Nanobody contacts on a UspA domain

The surface covered by the nanobody comprised helices, a short stretch of strand and neighbouring loops on a UspA domain-containing protein from Natrialbaceae. All structures and binding effects described here came from computation rather than measurement.

The target sequence was: MVIIAAVDQTEPNDDVVREGRRLADAFGAPLHVVHALDRSTFIELERGQVEDEGETVPLEEVRGMGQTIASEALERIGVEGTPVGLVGEPAEEIIDYADRNDASHIVLGGRSRSPVGKALFGSVTQSVLLNTSRPVVSVHNEEA

The starting binder was: EVQLVESGGGLVQAGGSLRLSCVASGIDVEKRLMAWYRQPPGNERDWVATIFRDYIFYADSVKGRFTVSRDNAKNTLYLQMNSLEPEDTATYYCWDYYENIWGQGTLVTVSS

Folding the sequences together gives this model.
């Protein structure tokens, strides 16, 4: 049983990781901080390239980049946890990882305020919310 | 706000060299996942190279000829292009993964 905190470079991650650590402490469970890199973004930007040449960026290296992003989130706030890099469509990979590890909770960034006052959900957070049966904790980021 | 500005493009003879710059504001190039892309005339954008921390990757078509580097003090990403060929003719863009922001591009023309 683990607590999963999914971090993203599109918004500040500190509150996500803090809430993840708090839940992990409360449940006596390990904290896994995950970042999923969408290799299809790289492939999509290269779709005019030869498809038969295999991977342009090795899968193992992309996993390492995601792990580094997760590790930096832990280091920034000085808490213990396991950094994990995932590769693929981010919502699917987060849900699959949670299922493989029997996660009790998935912690994600929540709504953010746009310049026009419209609330925004990140597409990854929205997809995870709609597609997992596990409890999701959405951490609001009210600061720009 | 995040802004990326490319420069250093121009006309160069085949076999020559150019160094492109991407000056960033609003982000720290030292810590960002960033990339160079190029768009040949009348074609789609092609990936050229990616840099993140110590991770550096190149497209097979440029490997050994192009080098990505950065100057953290100037908050600038570089693309050193050597042994240029006419097929390298393109508008070159730098890209920031986090914001999904592109620069305006800089044109490189390689004559035979």
């Amino acid at each position: 049983m683990v607590i999963i905190a999914a971090v993203d470079q599109t918004e500040p991650n500190d509150d996500v990781v803090r809430e993840g650590r708090r839940l992990a402490d409360a449940f006596g469970a390990p904290l896994h901080v995950v970042h999923a890199l969408d290799r299809s973004t790289f492939i999509e930007l290269e779709r005019g390239q030869v498809e038969d040449e295999g991977e342009t960026v090795p899968l193992e290296e992309v996993r390492g980049m995601g792990q580094t992003i997760a590790s930096e989130a832990l280091e920034r706030i000085g808490v213990e946890g396991t950094p994990v890099g995932l590769v693929g469509e981010p919502a699917e990979e987060i849900i699959d990882y949670a299922d493989r590890n029997d996660a009790s909770h998935i912690v994600l960034g929540g709504r953010s305020r746009s310049p026009v006052g419209k609330a925004l959900f990140g597409s990854v957070t929205q997809s995870v919310l709609l597609n997992t049966s596990r409890p999701v904790v959405s951490v609001h980021n009210e600061e720009a | 706000e995040v802004q990326l500005v490319e420069s250093g493009g121009g006309l160069v003879q085949a076999g020559g060299s150019l160094r492109l710059s991407c000056v960033a504001s609003g982000i720290d190039v030292e810590k960002r996942l960033m990339a160079w892309y190029r768009q040949p005339p009348g074609n789609e954008r092609d990936w050229v190279a990616t840099i993140f921390r110590d991770y550096i990757f190149y497209a097979d078509s440029v490997k050994g000829r192009f080098t990505v580097s950065r100057d953290n003090a100037k908050n600038t990403l570089y693309l050193q292009m050597n042994s240029l060929e006419p097929e390298d003719t393109a508008t070159y863009y730098c890209w920031d993964y986090y914001e999904n922001i592109w620069g305006q591009g800089t044109l490189v023309t390689v004559s035979s």

Residues were numbered sequentially along each chain, without an antibody scheme.

The first variant combined binder mutations F52L in CDR2 and Y98F in CDR3. F52 had rested on target M65, T68 and I69, while Y98 touched target Q9 and T10 and hydrogen-bonded to the Q9 backbone. Predicted binding worsened. The variant could not be placed reliably, and neither mutation could be blamed alone.

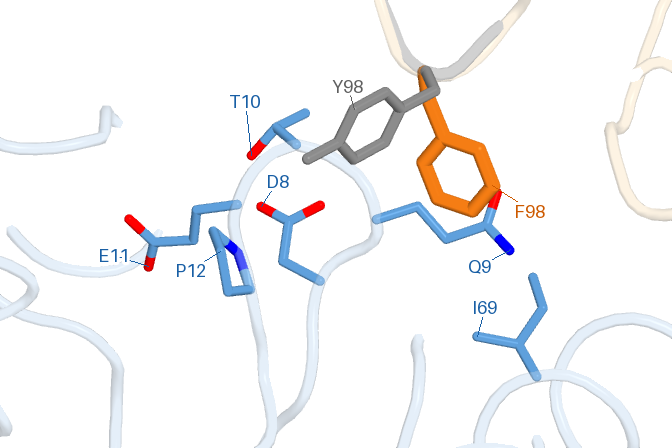
Y98F overlaid on the earlier pose near target Q9 and T10, with the old side chain gray, the new one orange and target residues blue. Dashes in these pictures mark polar contacts in a single prediction; the discussion ignores those that don't recur across predictions.

F57W enlarged a binder CDR2 ring that lay against target V57, E61 and M65. The modelled grip loosened. No dependable pose emerged, so crowding by the larger indole remained only a possible explanation.

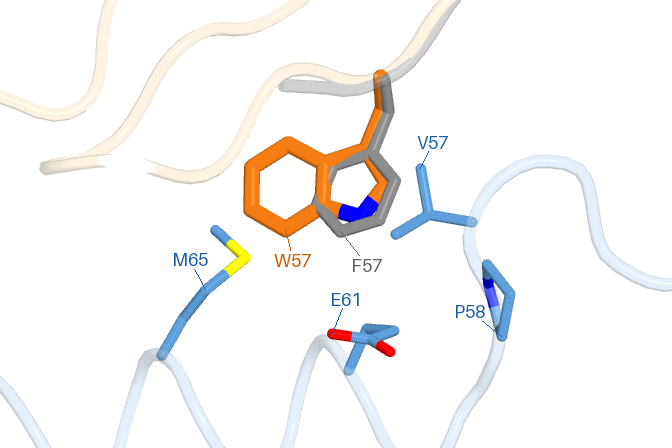
F57W overlaid on the earlier pose near target V57, E61 and M65.

Binder Y55W was paired with Y98F. Y55, in CDR2, had touched target G64 and M65 and hydrogen-bonded to T68 and the G64 backbone, while Y98 sat at target Q9 and T10. Compared with the starting design, the pair produced far tighter predicted binding, and both were carried forward. In a shifted pose, W55 covered target E61, G64, M65 and T68, and F98 met target D8, Q9, H35 and I69. Broader packing may have outweighed the lost hydrogen bonds, although the two contributions could not be separated.

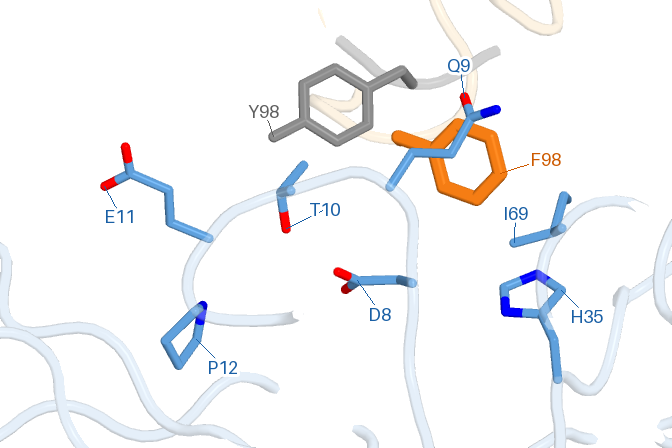
Y98F with target D8, Q9, H35 and I69.

F98A removed the binder ring that touched target D8, Q9, H35 and I69. Computed binding improved, and the alanine was kept. A98 touched only target Q9, but binder R32 gained a hydrogen bond to the Q9 backbone and binder F52 gained packing against target T68. The smaller residue perhaps let CDR1 settle against the target loop.

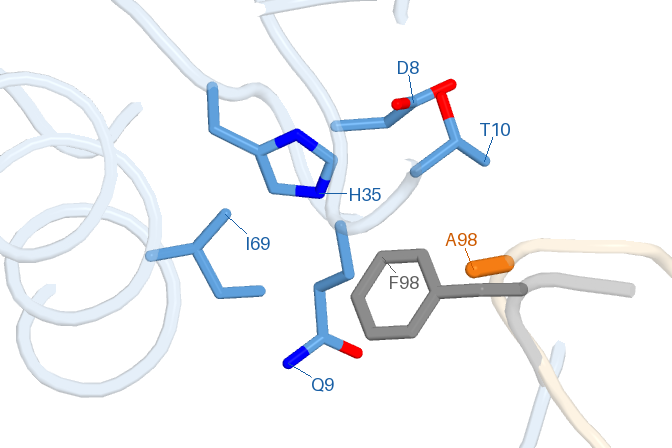
F98A with target D8, Q9, H35 and I69.

F52W enlarged the binder side chain resting on target M65, T68 and I69. The predicted grip loosened greatly. W52 reached the same residues, but binder R32 and L33 lost their hydrogen bonds with target Q9, suggesting that the extra bulk displaced CDR1.

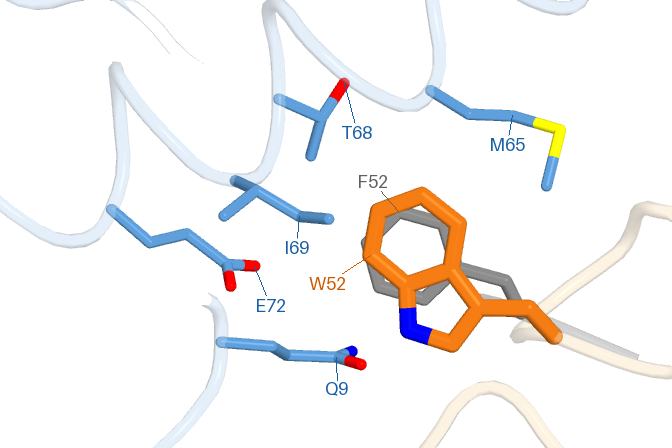
F52W with target Q9, M65, T68 and I69.

Binder W55S and E99D came together. W55 had hydrogen-bonded to target E61 while covering E61, G64, M65 and T68, whereas E99, in CDR3, only grazed target T10 and R111. Predicted binding worsened sharply. S55 made no lasting contact, D99 merely brushed T10, and binder R32 and L33 lost their hydrogen bonds with target Q9. Removing the indole seemed the likelier cause, but its effect was not isolated.

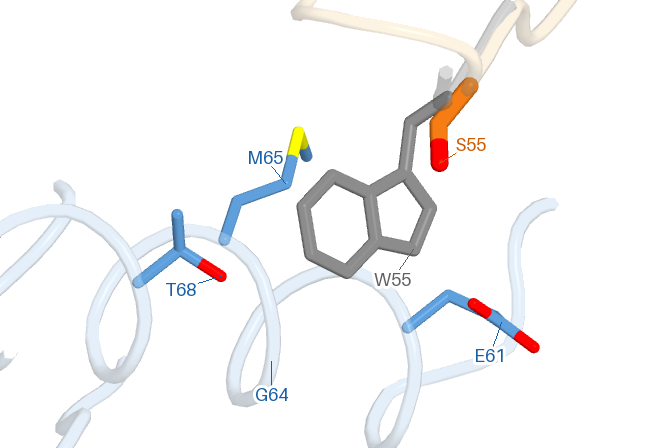
W55S with target E61, G64, M65 and T68.

R53T replaced the binder CDR2 arginine that formed a salt bridge with target E72. Against the best design so far, it produced looser computed binding. T53 scarcely reached E72, and binder R32 lost its hydrogen bond to target Q9. Threonine probably lacked the length and charge suited to this acidic site.

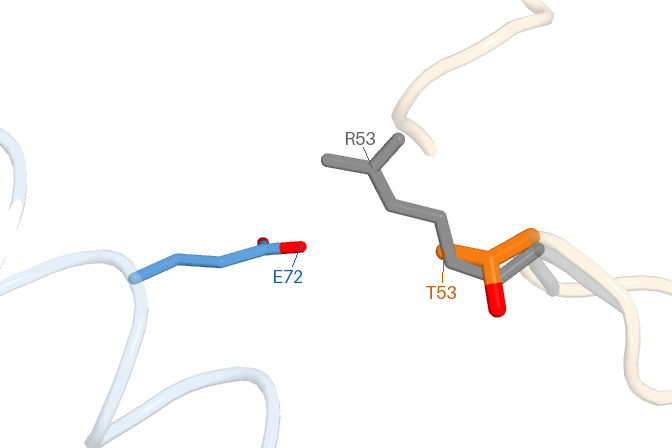
R53T with target E72.

F57T put a small polar residue where the binder ring had met target V57 and M65. The modelled grip became much looser. The pose shifted, with T57 hydrogen-bonding to the backbone of target E44 while binder K31 and R32 lost their bonds to target Q9. The new polar contact apparently could not replace the hydrophobic packing.

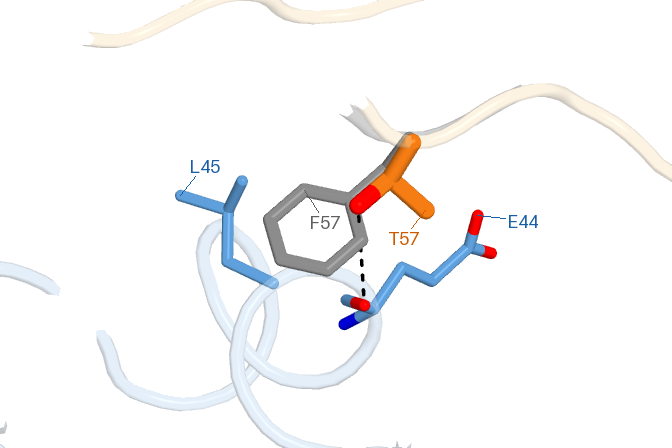
F57T near target E44 and L45, with the earlier binder overlaid on the new pose.

W95Y changed a binder CDR3 residue lying against target T41 and F42. Predicted binding held about steady, and the mutation was not adopted. Y95 had no persistent target contact, and binder L33 left target F42, suggesting that this packing contributed little.

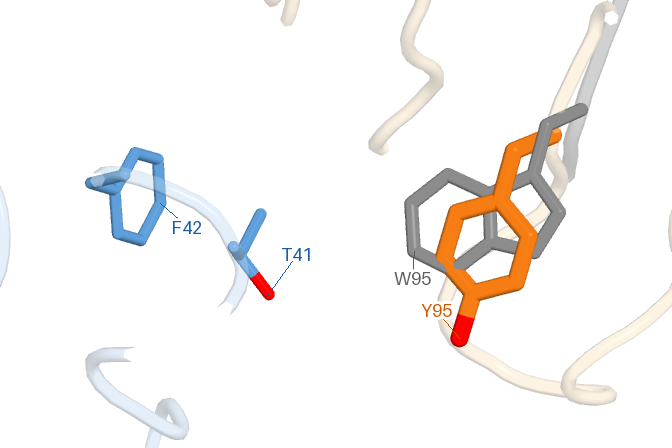
W95Y with target T41 and F42.

W95E exchanged the same binder tryptophan, beside target T41 and F42, for an acid. The computed grip neither tightened nor loosened appreciably, and W95 stayed. E95 did not engage the target consistently, and binder R32 lost its hydrogen bond to target Q9. Neither the ring nor that particular bond appeared essential.

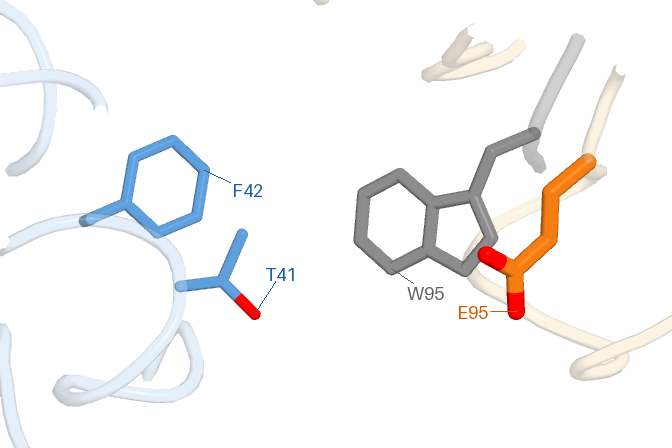
W95E with target T41 and F42.

W55M substituted a flexible chain for the binder indole spanning target E61, G64, M65 and T68. Relative to the best design so far, it gave weaker predicted binding. M55 retained only target M65, and binder R32 lost its bond to target Q9. Hydrophobicity alone seemed insufficient without the broad ring and its hydrogen bond to E61.

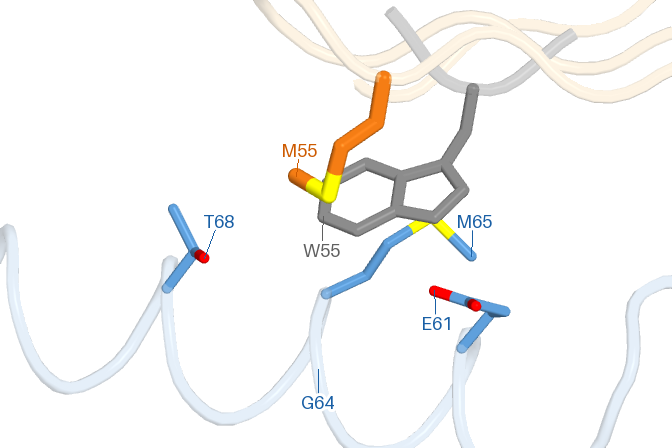
W55M with target E61, G64, M65 and T68.

F57H introduced a polar ring where the binder phenylalanine had contacted target V57 and M65. Modelled binding worsened greatly. H57 kept V57, lost M65 and hydrogen-bonded to target E61, while binder W55 lost its own bond to E61. Histidine may have competed for that carboxylate while covering the nonpolar surface less well.

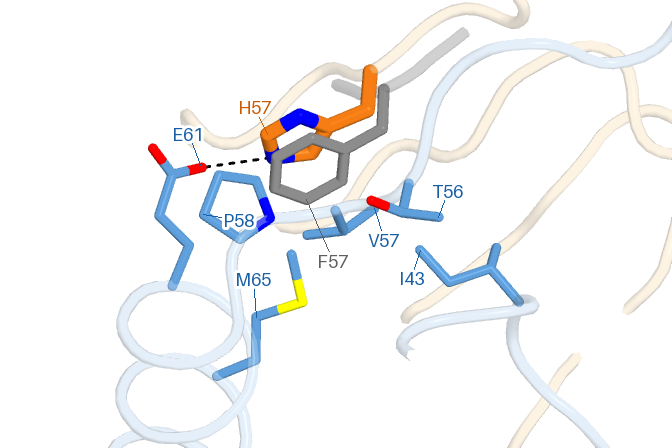
F57H with target V57, E61 and M65.

L33E placed a charge in the binder's CDR1, where leucine had touched target F42 and M65 and its backbone had hydrogen-bonded to target Q9. The predicted grip slackened drastically. No trustworthy pose was available to explain this, although burying a carboxylate among nonpolar side chains was plausibly costly.

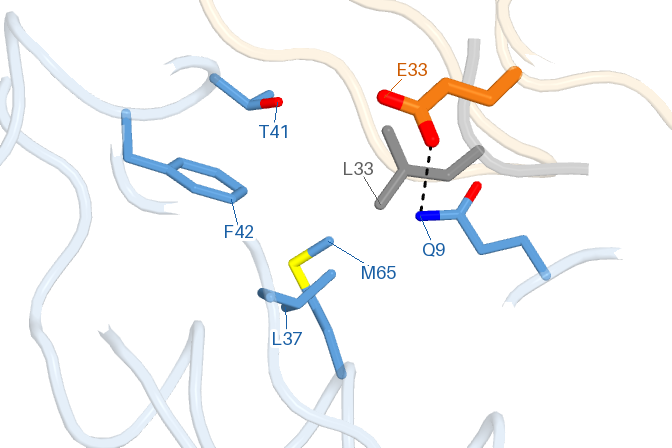
L33E with target Q9, F42 and M65.

T50L replaced a binder CDR2 threonine that leaned on target F42 and hydrogen-bonded to its backbone. Compared with the best design so far, it produced tighter computed binding and was retained. L50 only grazed target F42 and M65, and binder L33 lost its packing against F42, so the contacts did not explain the gain. Leucine may simply have suited the nonpolar surroundings.

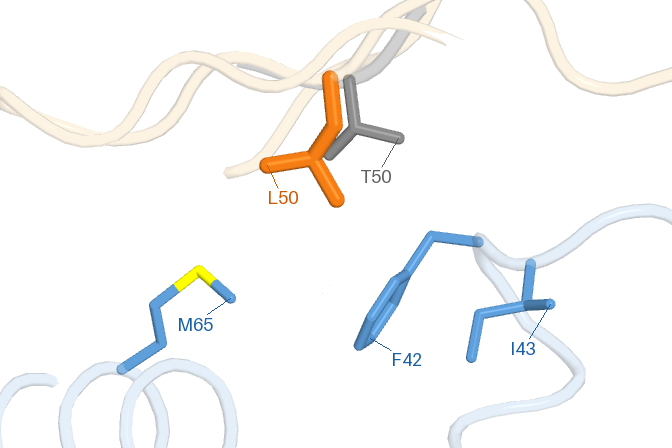
T50L with target F42, I43 and M65.

L50D exchanged that binder leucine, lightly touching target F42 and M65, for aspartate. Predicted binding deteriorated severely. D50 just brushed F42, and despite some new contacts elsewhere, binder W47 and W55 lost their packing against target T56 and E61, respectively. A charge was probably poorly accommodated beside this hydrophobic patch.

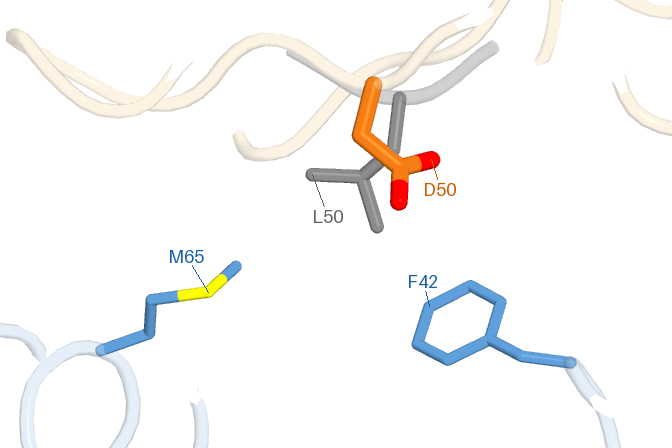
L50D with target F42 and M65.

F52W was tested with L50 in place, again replacing the binder ring on target M65, T68 and I69. The modelled grip loosened greatly. W52 kept those partners, but the pose shifted, bringing binder Y37 and R45 onto target L45 while binder K31, R32 and L33 lost contacts with target Q9. Extra bulk again seemed to unseat CDR1.

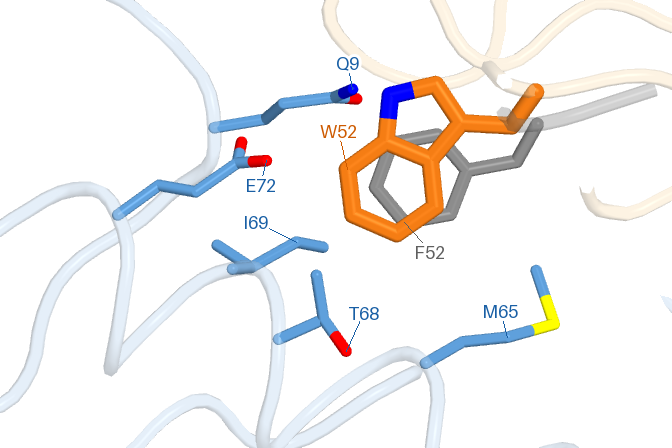
F52W in the L50 background with target Q9, M65, T68 and I69.

The best design overall carried T50L, Y55W and Y98A, and was predicted to bind far better than the start, with a confidently modelled interface.

Its sequence was: EVQLVESGGGLVQAGGSLRLSCVASGIDVEKRLMAWYRQPPGNERDWVALIFRDWIFYADSVKGRFTVSRDNAKNTLYLQMNSLEPEDTATYYCWDYAENIWGQGTLVTVSS

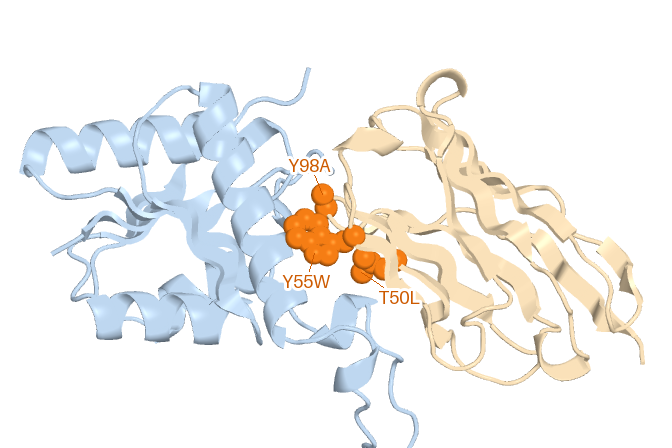
The whole final complex, with the target pale blue, the binder pale orange and side chains differing from the start as orange spheres.

The predictions favored a binder whose CDR2 covered the target helix around M65, with phenylalanine at 52 and 57, tryptophan at 55, and arginine at 53 to pair with target E72. They also favored leucine at binder position 50 and a small residue at 98, beside the target Q9 held by the backbone of binder K31 and L33. Salt bridges from binder D46 to target R47, and from binder E99 to target R111 and R113, appeared in the final model but were not tested separately. Binder position 95 tolerated both replacements tried. The changes to avoid in the binder were extra bulk at 52, a short neutral residue at 53, smaller side chains at 55, larger or polar ones at 57, and acids at 33 or 50.